# Designing a nanobody against a molybdopterin synthase sulfur carrier subunit

The target is the molybdopterin synthase sulfur carrier subunit from unclassified Euryarchaeota.

Target sequence: MRVTVRLMGPYKRAAGIDGDVALDVREPTLGGVLEALAERFPEAGRKLRRSRGKIDPAVWVVLNDAVLRGATPAHAVKDGDRIAFVPIVGGGLR

Starting nanobody, numbered sequentially along the chain: QVQLQESGGGLVQAGGSLRLSCAASEHTFGIDVVGWFRQAPGKEREFVAAILLRYDFTYYADSVKGRFTISRDNAKRTQYLQMSSLKPEDTAVYYCAAARRAGDFLDADNVDYWGQGTQVTVSS

Modelled complex:
Amino acid sequence: MRVTVRLMGPYKRAAGIDGDVALDVREPTLGGVLEALAERFPEAGRKLRRSRGKIDPAVWVVLNDAVLRGATPAHAVKDGDRIAFVPIVGGGLR
Amino acid sequence: QVQLQESGGGLVQAGGSLRLSCAASEHTFGIDVVGWFRQAPGKEREFVAAILLRYDFTYYADSVKGRFTISRDNAKRTQYLQMSSLKPEDTAVYYCAAARRAGDFLDADNVDYWGQGTQVTVSS
């Protein structure tokens, strides 16, 4: 299936892209999206994930314009979904 | 120092529309996020919509997605909440909110500046 991903700030810079990116995702979950991102953009993928496959808590997942509270890798996604990974600068000074 | 002033609240029939405005009085140094929260009687104040100014990126609570639109006039330091297809469940005091670059704007504890609130009442 195919989704559109928007990266911002340090993740956009790590991926070296200027806009949205379309990804082919095998597993229809946020975890599958993160795997596809890490395959194509390894540095951005590393920055978005923490140990045990969890999404970095300093990043919000916005699915089709709505923030997913408590987003997990198991959260389902569908073909044509739009996902933004939004950096929330809470703990680091930068 | 920074004061936020809401306007545009009122009584409206279900299915109707309202546009809320929020103007900053003066200097808003270091503000990185602006948005709206609401509080219904007997409930906690909850997030509605926001704009991350650095990225010009808008986001919404799931309960208002597709019905509400936040926008901003950068030159006037004014943000707007266009509310459409209003439901009785949208009845609340709506608060304009702003925060510096620290914290999670979904959490009311991370808001640095609040408006006084404007009542929106949606009748059946």

Nothing here was tested at the bench: structures and binding effects alike are model predictions.

## The CDR2 and CDR3 loops

What does R54K in the binder's CDR2 do? Predicted binding is essentially unchanged. The arginine only grazes target V89, and the lysine makes no lasting contact, so there seems little to lose. The starting design remains the template, the best design so far, on which each round builds.

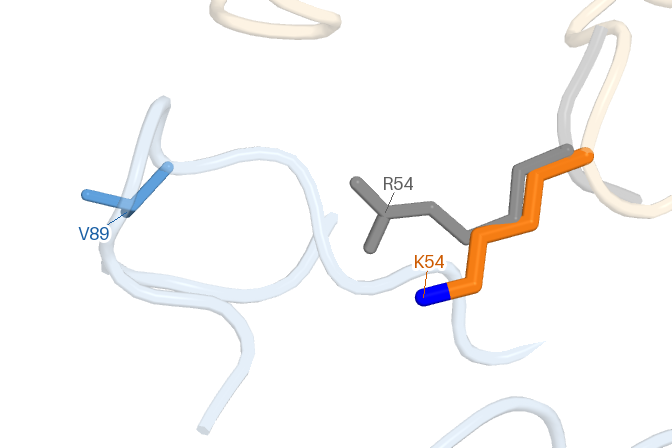
R54K beside target V89, with the old side chain gray, the new one orange and target residues blue. The close-ups each come from a single predicted structure, whose polar contacts are dashed; the discussion ignores those that don't recur across predictions.

How do F57S in CDR2 and R101K and F105M in CDR3 fare together? Predicted binding is weaker, and the complex cannot be modelled reliably. Binder F57 had covered target M8, V62, A84 and V86, a nonpolar patch that serine is probably too small to fill. The other two residues had only brushed the target, but any of the three mutations could contribute.

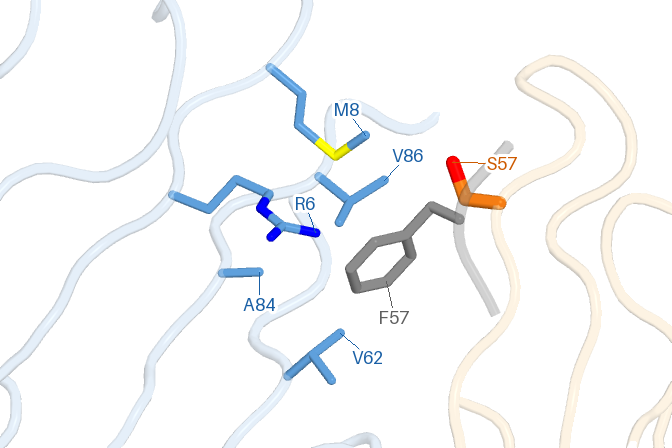
F57S with target M8, V62, A84 and V86.

And F105Q alone? It is computed to be unfavorable, again without a dependable pose. Binder F105 makes only glancing contact with target W60, which hardly explains the loss. The ring may help shape CDR3.

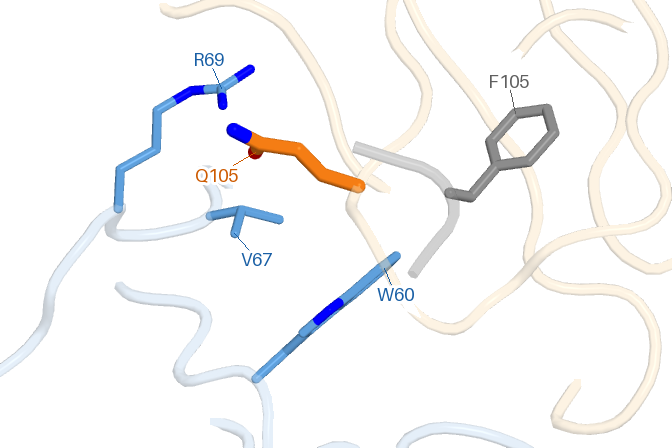
F105Q near target W60, V67 and R69.

## Around target V62 and M8

What happens when Y59F removes a hydroxyl from CDR2? Predicted binding is stronger, and this becomes the template. Phenylalanine keeps tyrosine's contacts with target W60 and V67 and adds V62, suggesting that this spot prefers a wholly nonpolar side chain. Binder L106 also gains a backbone hydrogen bond to target R69.

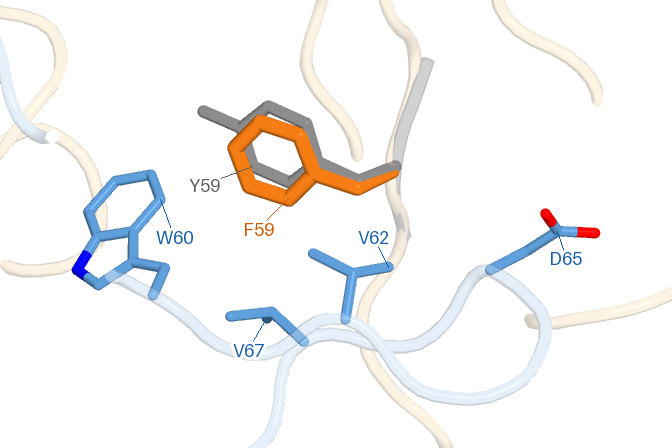
Y59F among target W60, V62 and V67.

What follows from F57D, A102H and L106V? The trio is computed to be strongly unfavorable, and its placement is uncertain. Aspartate brings a charge to the largely nonpolar patch under binder F57, while valine shortens a leucine that lay against target W60, V67 and R69. Binder A102 had a backbone hydrogen bond with target V89. The effects cannot be separated.

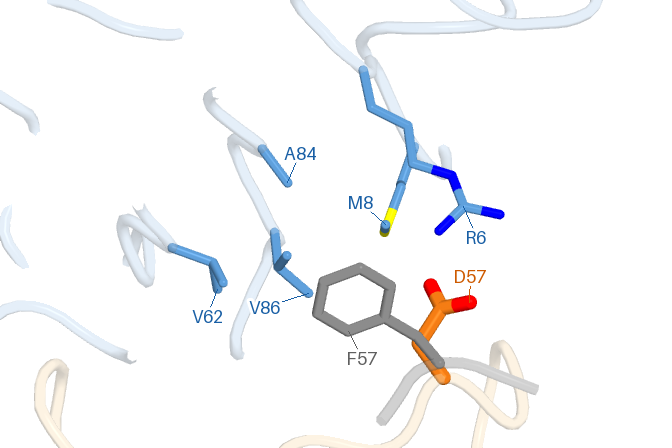
F57D with target R6, M8, V62, A84 and V86.

How does the template respond to F59M, R101S and A102S? Predicted binding is stronger, and all three carry forward. Methionine retains target W60, V62 and V67, so a ring is not required there. Binder S101 settles against target V89, although S102 loses the backbone bond to it. Binder L52 now touches target W60 and D104 hydrogen-bonds to it, while F57 leaves target R6. No single mutation can be credited.

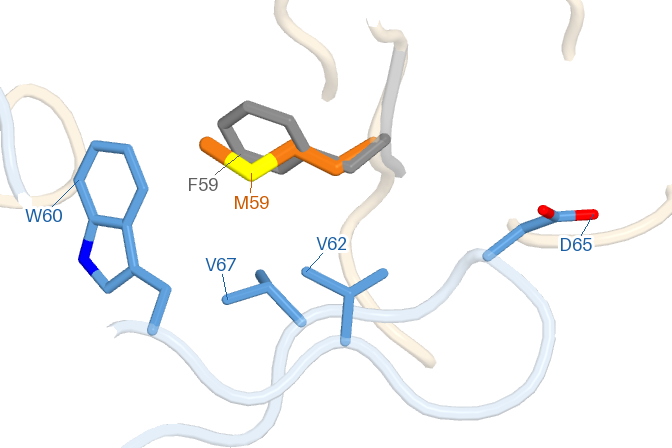
F59M among target W60, V62 and V67.

What is the effect of Y55D in CDR2? It is computed to be unfavorable. Aspartate touches target M8 as tyrosine did, but a small charged group is probably a poor cover for methionine. Binder F47 also loses target V67, and gains elsewhere, including a hydrogen bond from binder S101 to the target G91 backbone, do not compensate.

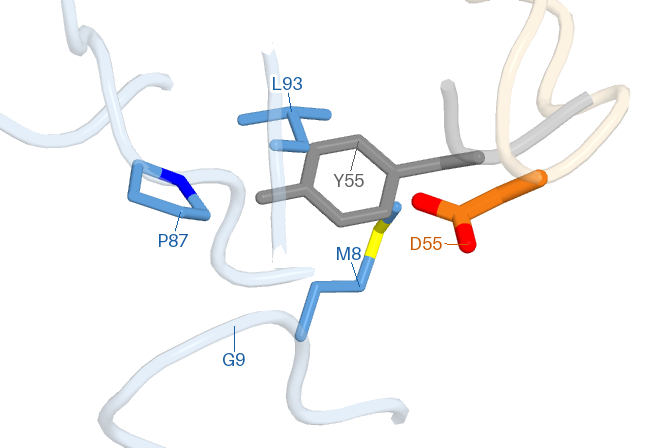
Y55D near target M8, G9 and P87.

## CDR3 between target R69 and the C-terminal tail

Where do S102G, D104Y and L106I lead? To much weaker predicted binding. Binder G102 restores the backbone bond with target V89, and Y104 reaches target I88 and the P57 backbone. However, position 104 gives up its hydrogen bond to target W60, and I106 keeps only target V67, losing W60 and the R69 backbone bond. Those losses plausibly outweigh the gains.

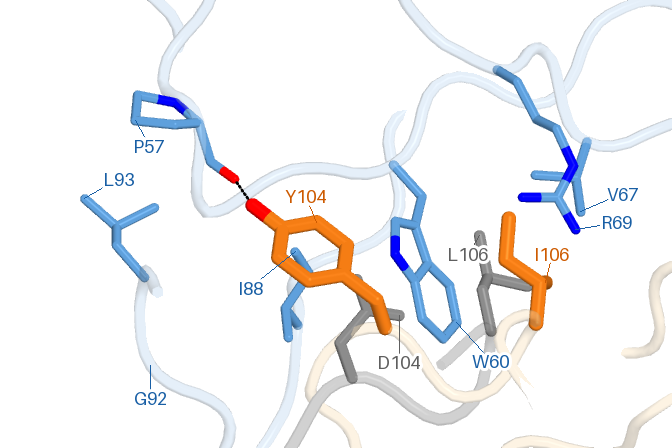
D104Y and L106I with target P57, W60, V67, R69 and I88.

What about S101G with S102R? The pair is computed to be favorable and joins the template. Binder G101 trades packing on target V89 for a backbone-to-backbone hydrogen bond with G90, perhaps because glycine lets the loop approach more closely. Binder R102 only skims target V89, while D104 adds contact with target I88. The two mutations are not tried separately.

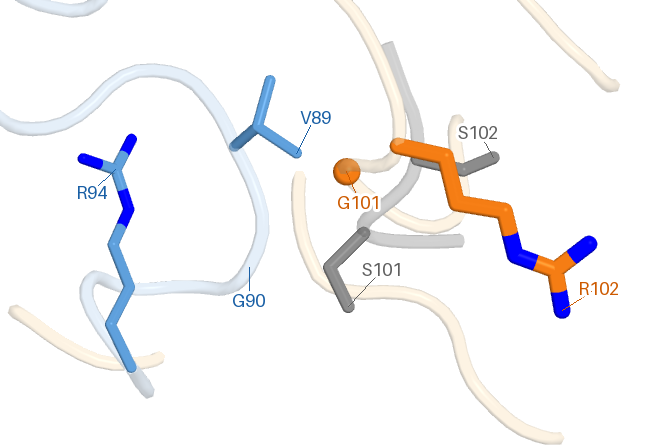
S101G and S102R beside target V89 and G90.

What does L106Y do? Predicted binding becomes far weaker. Tyrosine still lies against target V67 and R69, but loses leucine's W60 contact and its backbone bond to R69. Binder D104 gains a salt bridge with target R69, which apparently cannot make up for the poorer fit.

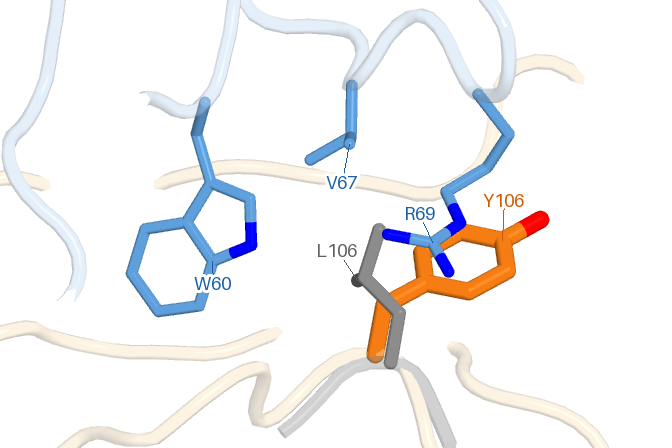
L106Y with target W60, V67 and R69.

## The rim of target W60 and the neighboring tail

How does L52E in CDR2 fare? It is computed to be highly unfavorable. Like leucine, glutamate touches target W60, and it adds V86, but burying a charge between these nonpolar residues is likely costly. The binder shifts, and despite some new contacts, its Y60, K65 and D104 lose their packing on target D65, A66 and W60, respectively.

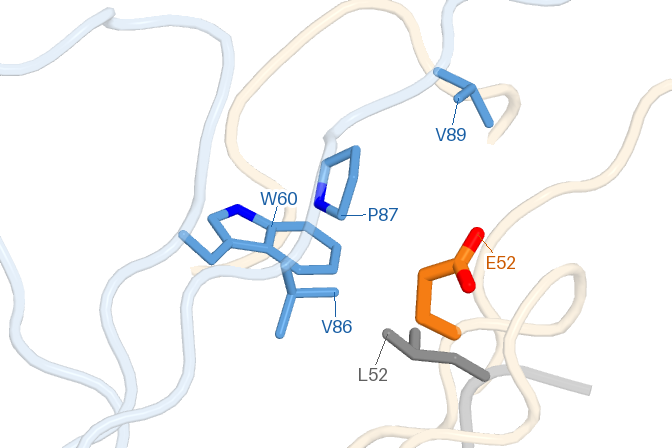
L52E near target W60 and V86.

What if M59Y restores the original tyrosine? Predicted binding is much weaker. Target V62 drops out of contact, consistent with the earlier gain on removing the hydroxyl. Binder L52 and F105 also come away from target W60, and F47 from target V67, so the disturbance appears to spread across the interface.

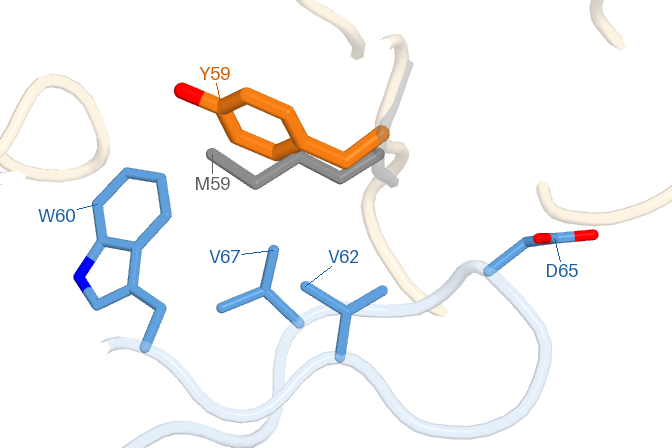
M59Y among target W60, V62 and V67.

What comes of R102F? It is computed to be unfavorable. Phenylalanine merely brushes target V89 and G90, much as arginine brushed V89, while binder D104 loses target I88. The effect may come through the loop's shape, as the direct contacts explain little.

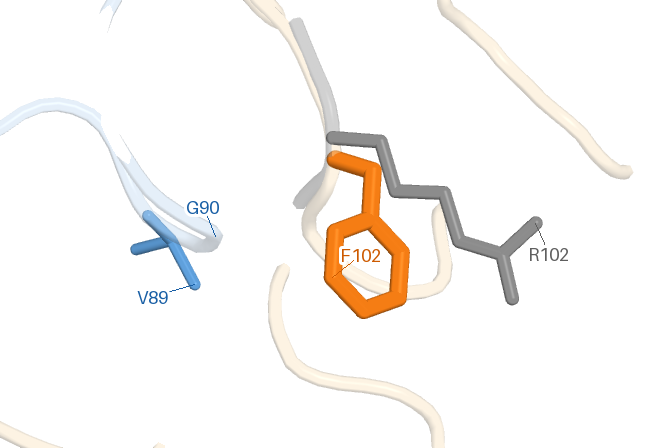
R102F beside target V89 and G90.

And F105L? Predicted binding is considerably weaker. Binder F105 packs against target W60 in this template, and leucine does too, but neighboring D104 loses its packing on target W60 and I88. Together with the glutamine result, this suggests that the ring supports CDR3 in a way that nonpolar character alone does not.

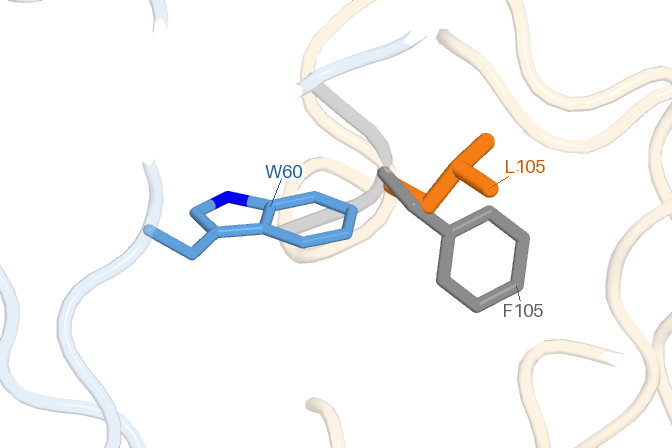
F105L against target W60.

How do R54W and M59I perform together? They are computed to be very unfavorable. Binder R54 now hydrogen-bonds to the target G90 backbone, and tryptophan replaces this with no stable contact. Isoleucine, shorter and branched, keeps target W60 and V62 but misses V67. Either loss could matter.

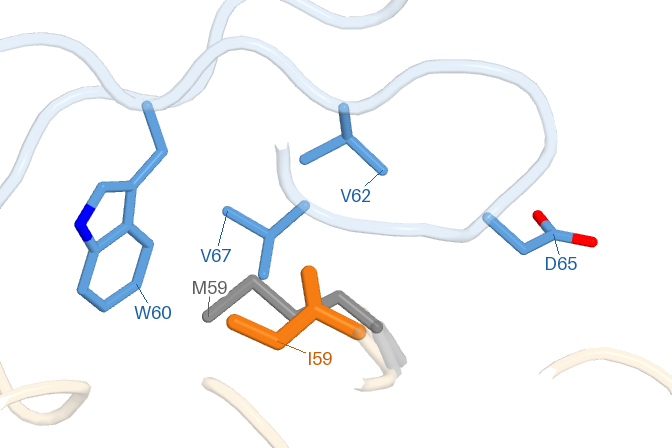
M59I among target W60, V62 and V67.

## The M8 patch and the R69 edge

What results from F57Y with L106I? Predicted binding is far weaker, with no trustworthy pose. Tyrosine adds a hydroxyl where binder F57 meets target M8, V62, A84 and V86. Isoleucine moves the branch of a side chain fitted against target W60, V67 and R69. Both are conservative mutations, yet at least one seems poorly tolerated.

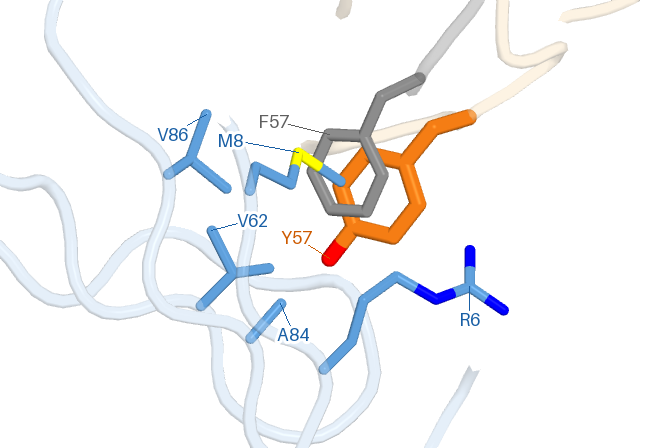
F57Y with target M8, V62, A84 and V86.

What happens with R54N, R102Y and L106E? The set is computed to be strongly unfavorable, and the binder's position is unclear. Asparagine may be too short for arginine's bond to target G90. Glutamate could in principle pair with target R69, but it puts a charge beside W60 and V67. Their shares, and that of R102Y, are unknown.

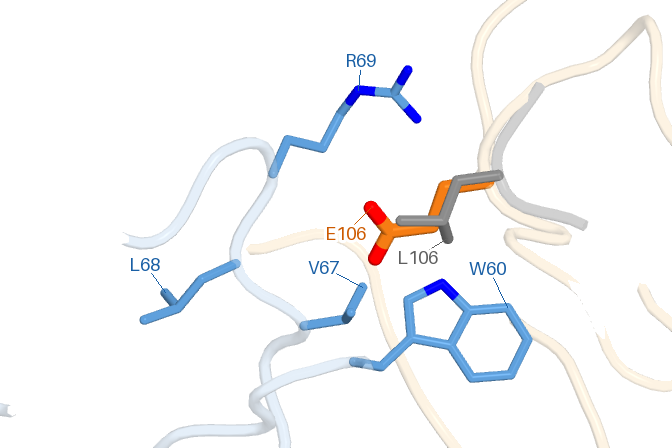
L106E, with the variant laid onto the earlier design's pose, near target W60, V67 and R69.

What does Y55K do alongside R102Y? Predicted binding is much weaker. In this template, binder Y55 rests on target M8, G9 and P87 and hydrogen-bonds to the G91 backbone, whereas lysine keeps only M8. Binder Y102 picks up target G91. Losing the ring at 55 is a plausible cause, though phenylalanine at 102 was also unfavorable on its own.

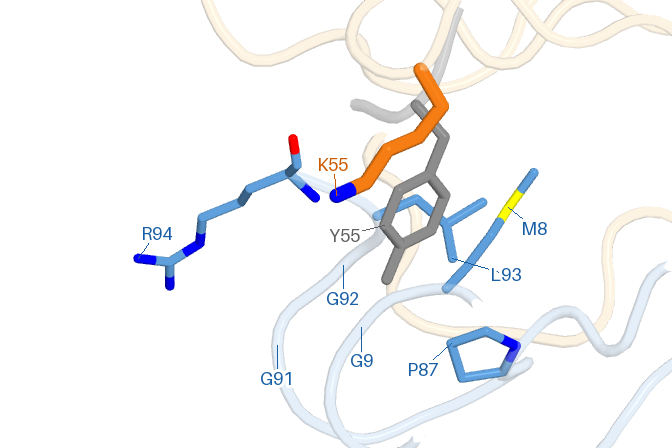
Y55K near target M8, G9, P87 and G91.

How do Y55R, F57Y and L106I fare? The combination is computed to be highly unfavorable and yields no reliable complex. Arginine replaces the ring that covered target M8, G9 and P87, but F57Y and L106I already did very poorly without it, so its own effect is unresolved.

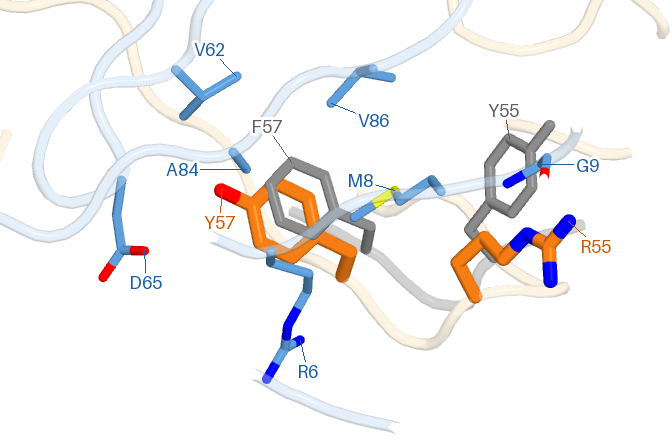
F57Y and Y55R with target M8, G9, V62, A84 and V86.

## What this target wants from a binder

The best design is the template from the S101G and S102R round. It differs from the start by Y59M, R101G and A102R, with far stronger predicted binding and a confidently modelled interface.

Final sequence: QVQLQESGGGLVQAGGSLRLSCAASEHTFGIDVVGWFRQAPGKEREFVAAILLRYDFTMYADSVKGRFTISRDNAKRTQYLQMSSLKPEDTAVYYCAAARGRGDFLDADNVDYWGQGTQVTVSS

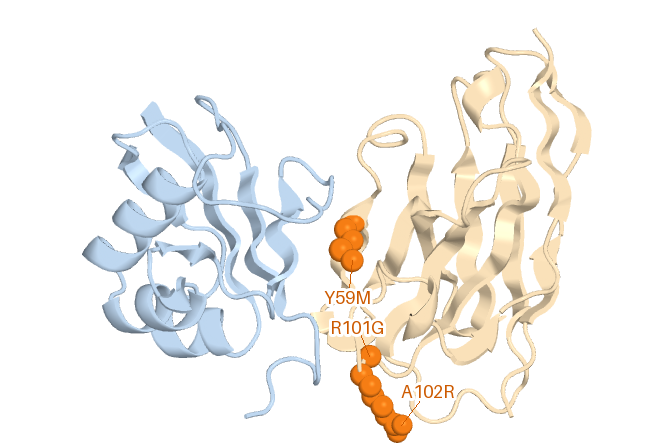
The final complex, with the target pale blue, the binder pale orange and side chains that differ from the start as orange spheres.

The predictions favor close nonpolar packing on the target's strands. Binder M59 spans target W60, V62 and V67, where phenylalanine also does better than tyrosine. Binder L52, F105 and L106 surround target W60, and each resists the single substitutions tried. Binder Y55 covers target M8 and P87, and F57 covers M8, V62, A84 and V86, although the evidence for F57 comes only from combined mutations.

Around this core, the models favor hydrogen bonds, many involving backbone. Binder R54, Y55 and G101 hold target G90 and G91, Y60 pairs with target D65 and V67, D104 bonds to target W60, and L106 to target R69.

The predictions argue against charge at binder positions 52 and 55, tyrosine at 59 or 106, phenylalanine in place of R102, and removal of the ring at 105, even when the replacement adds a contact elsewhere.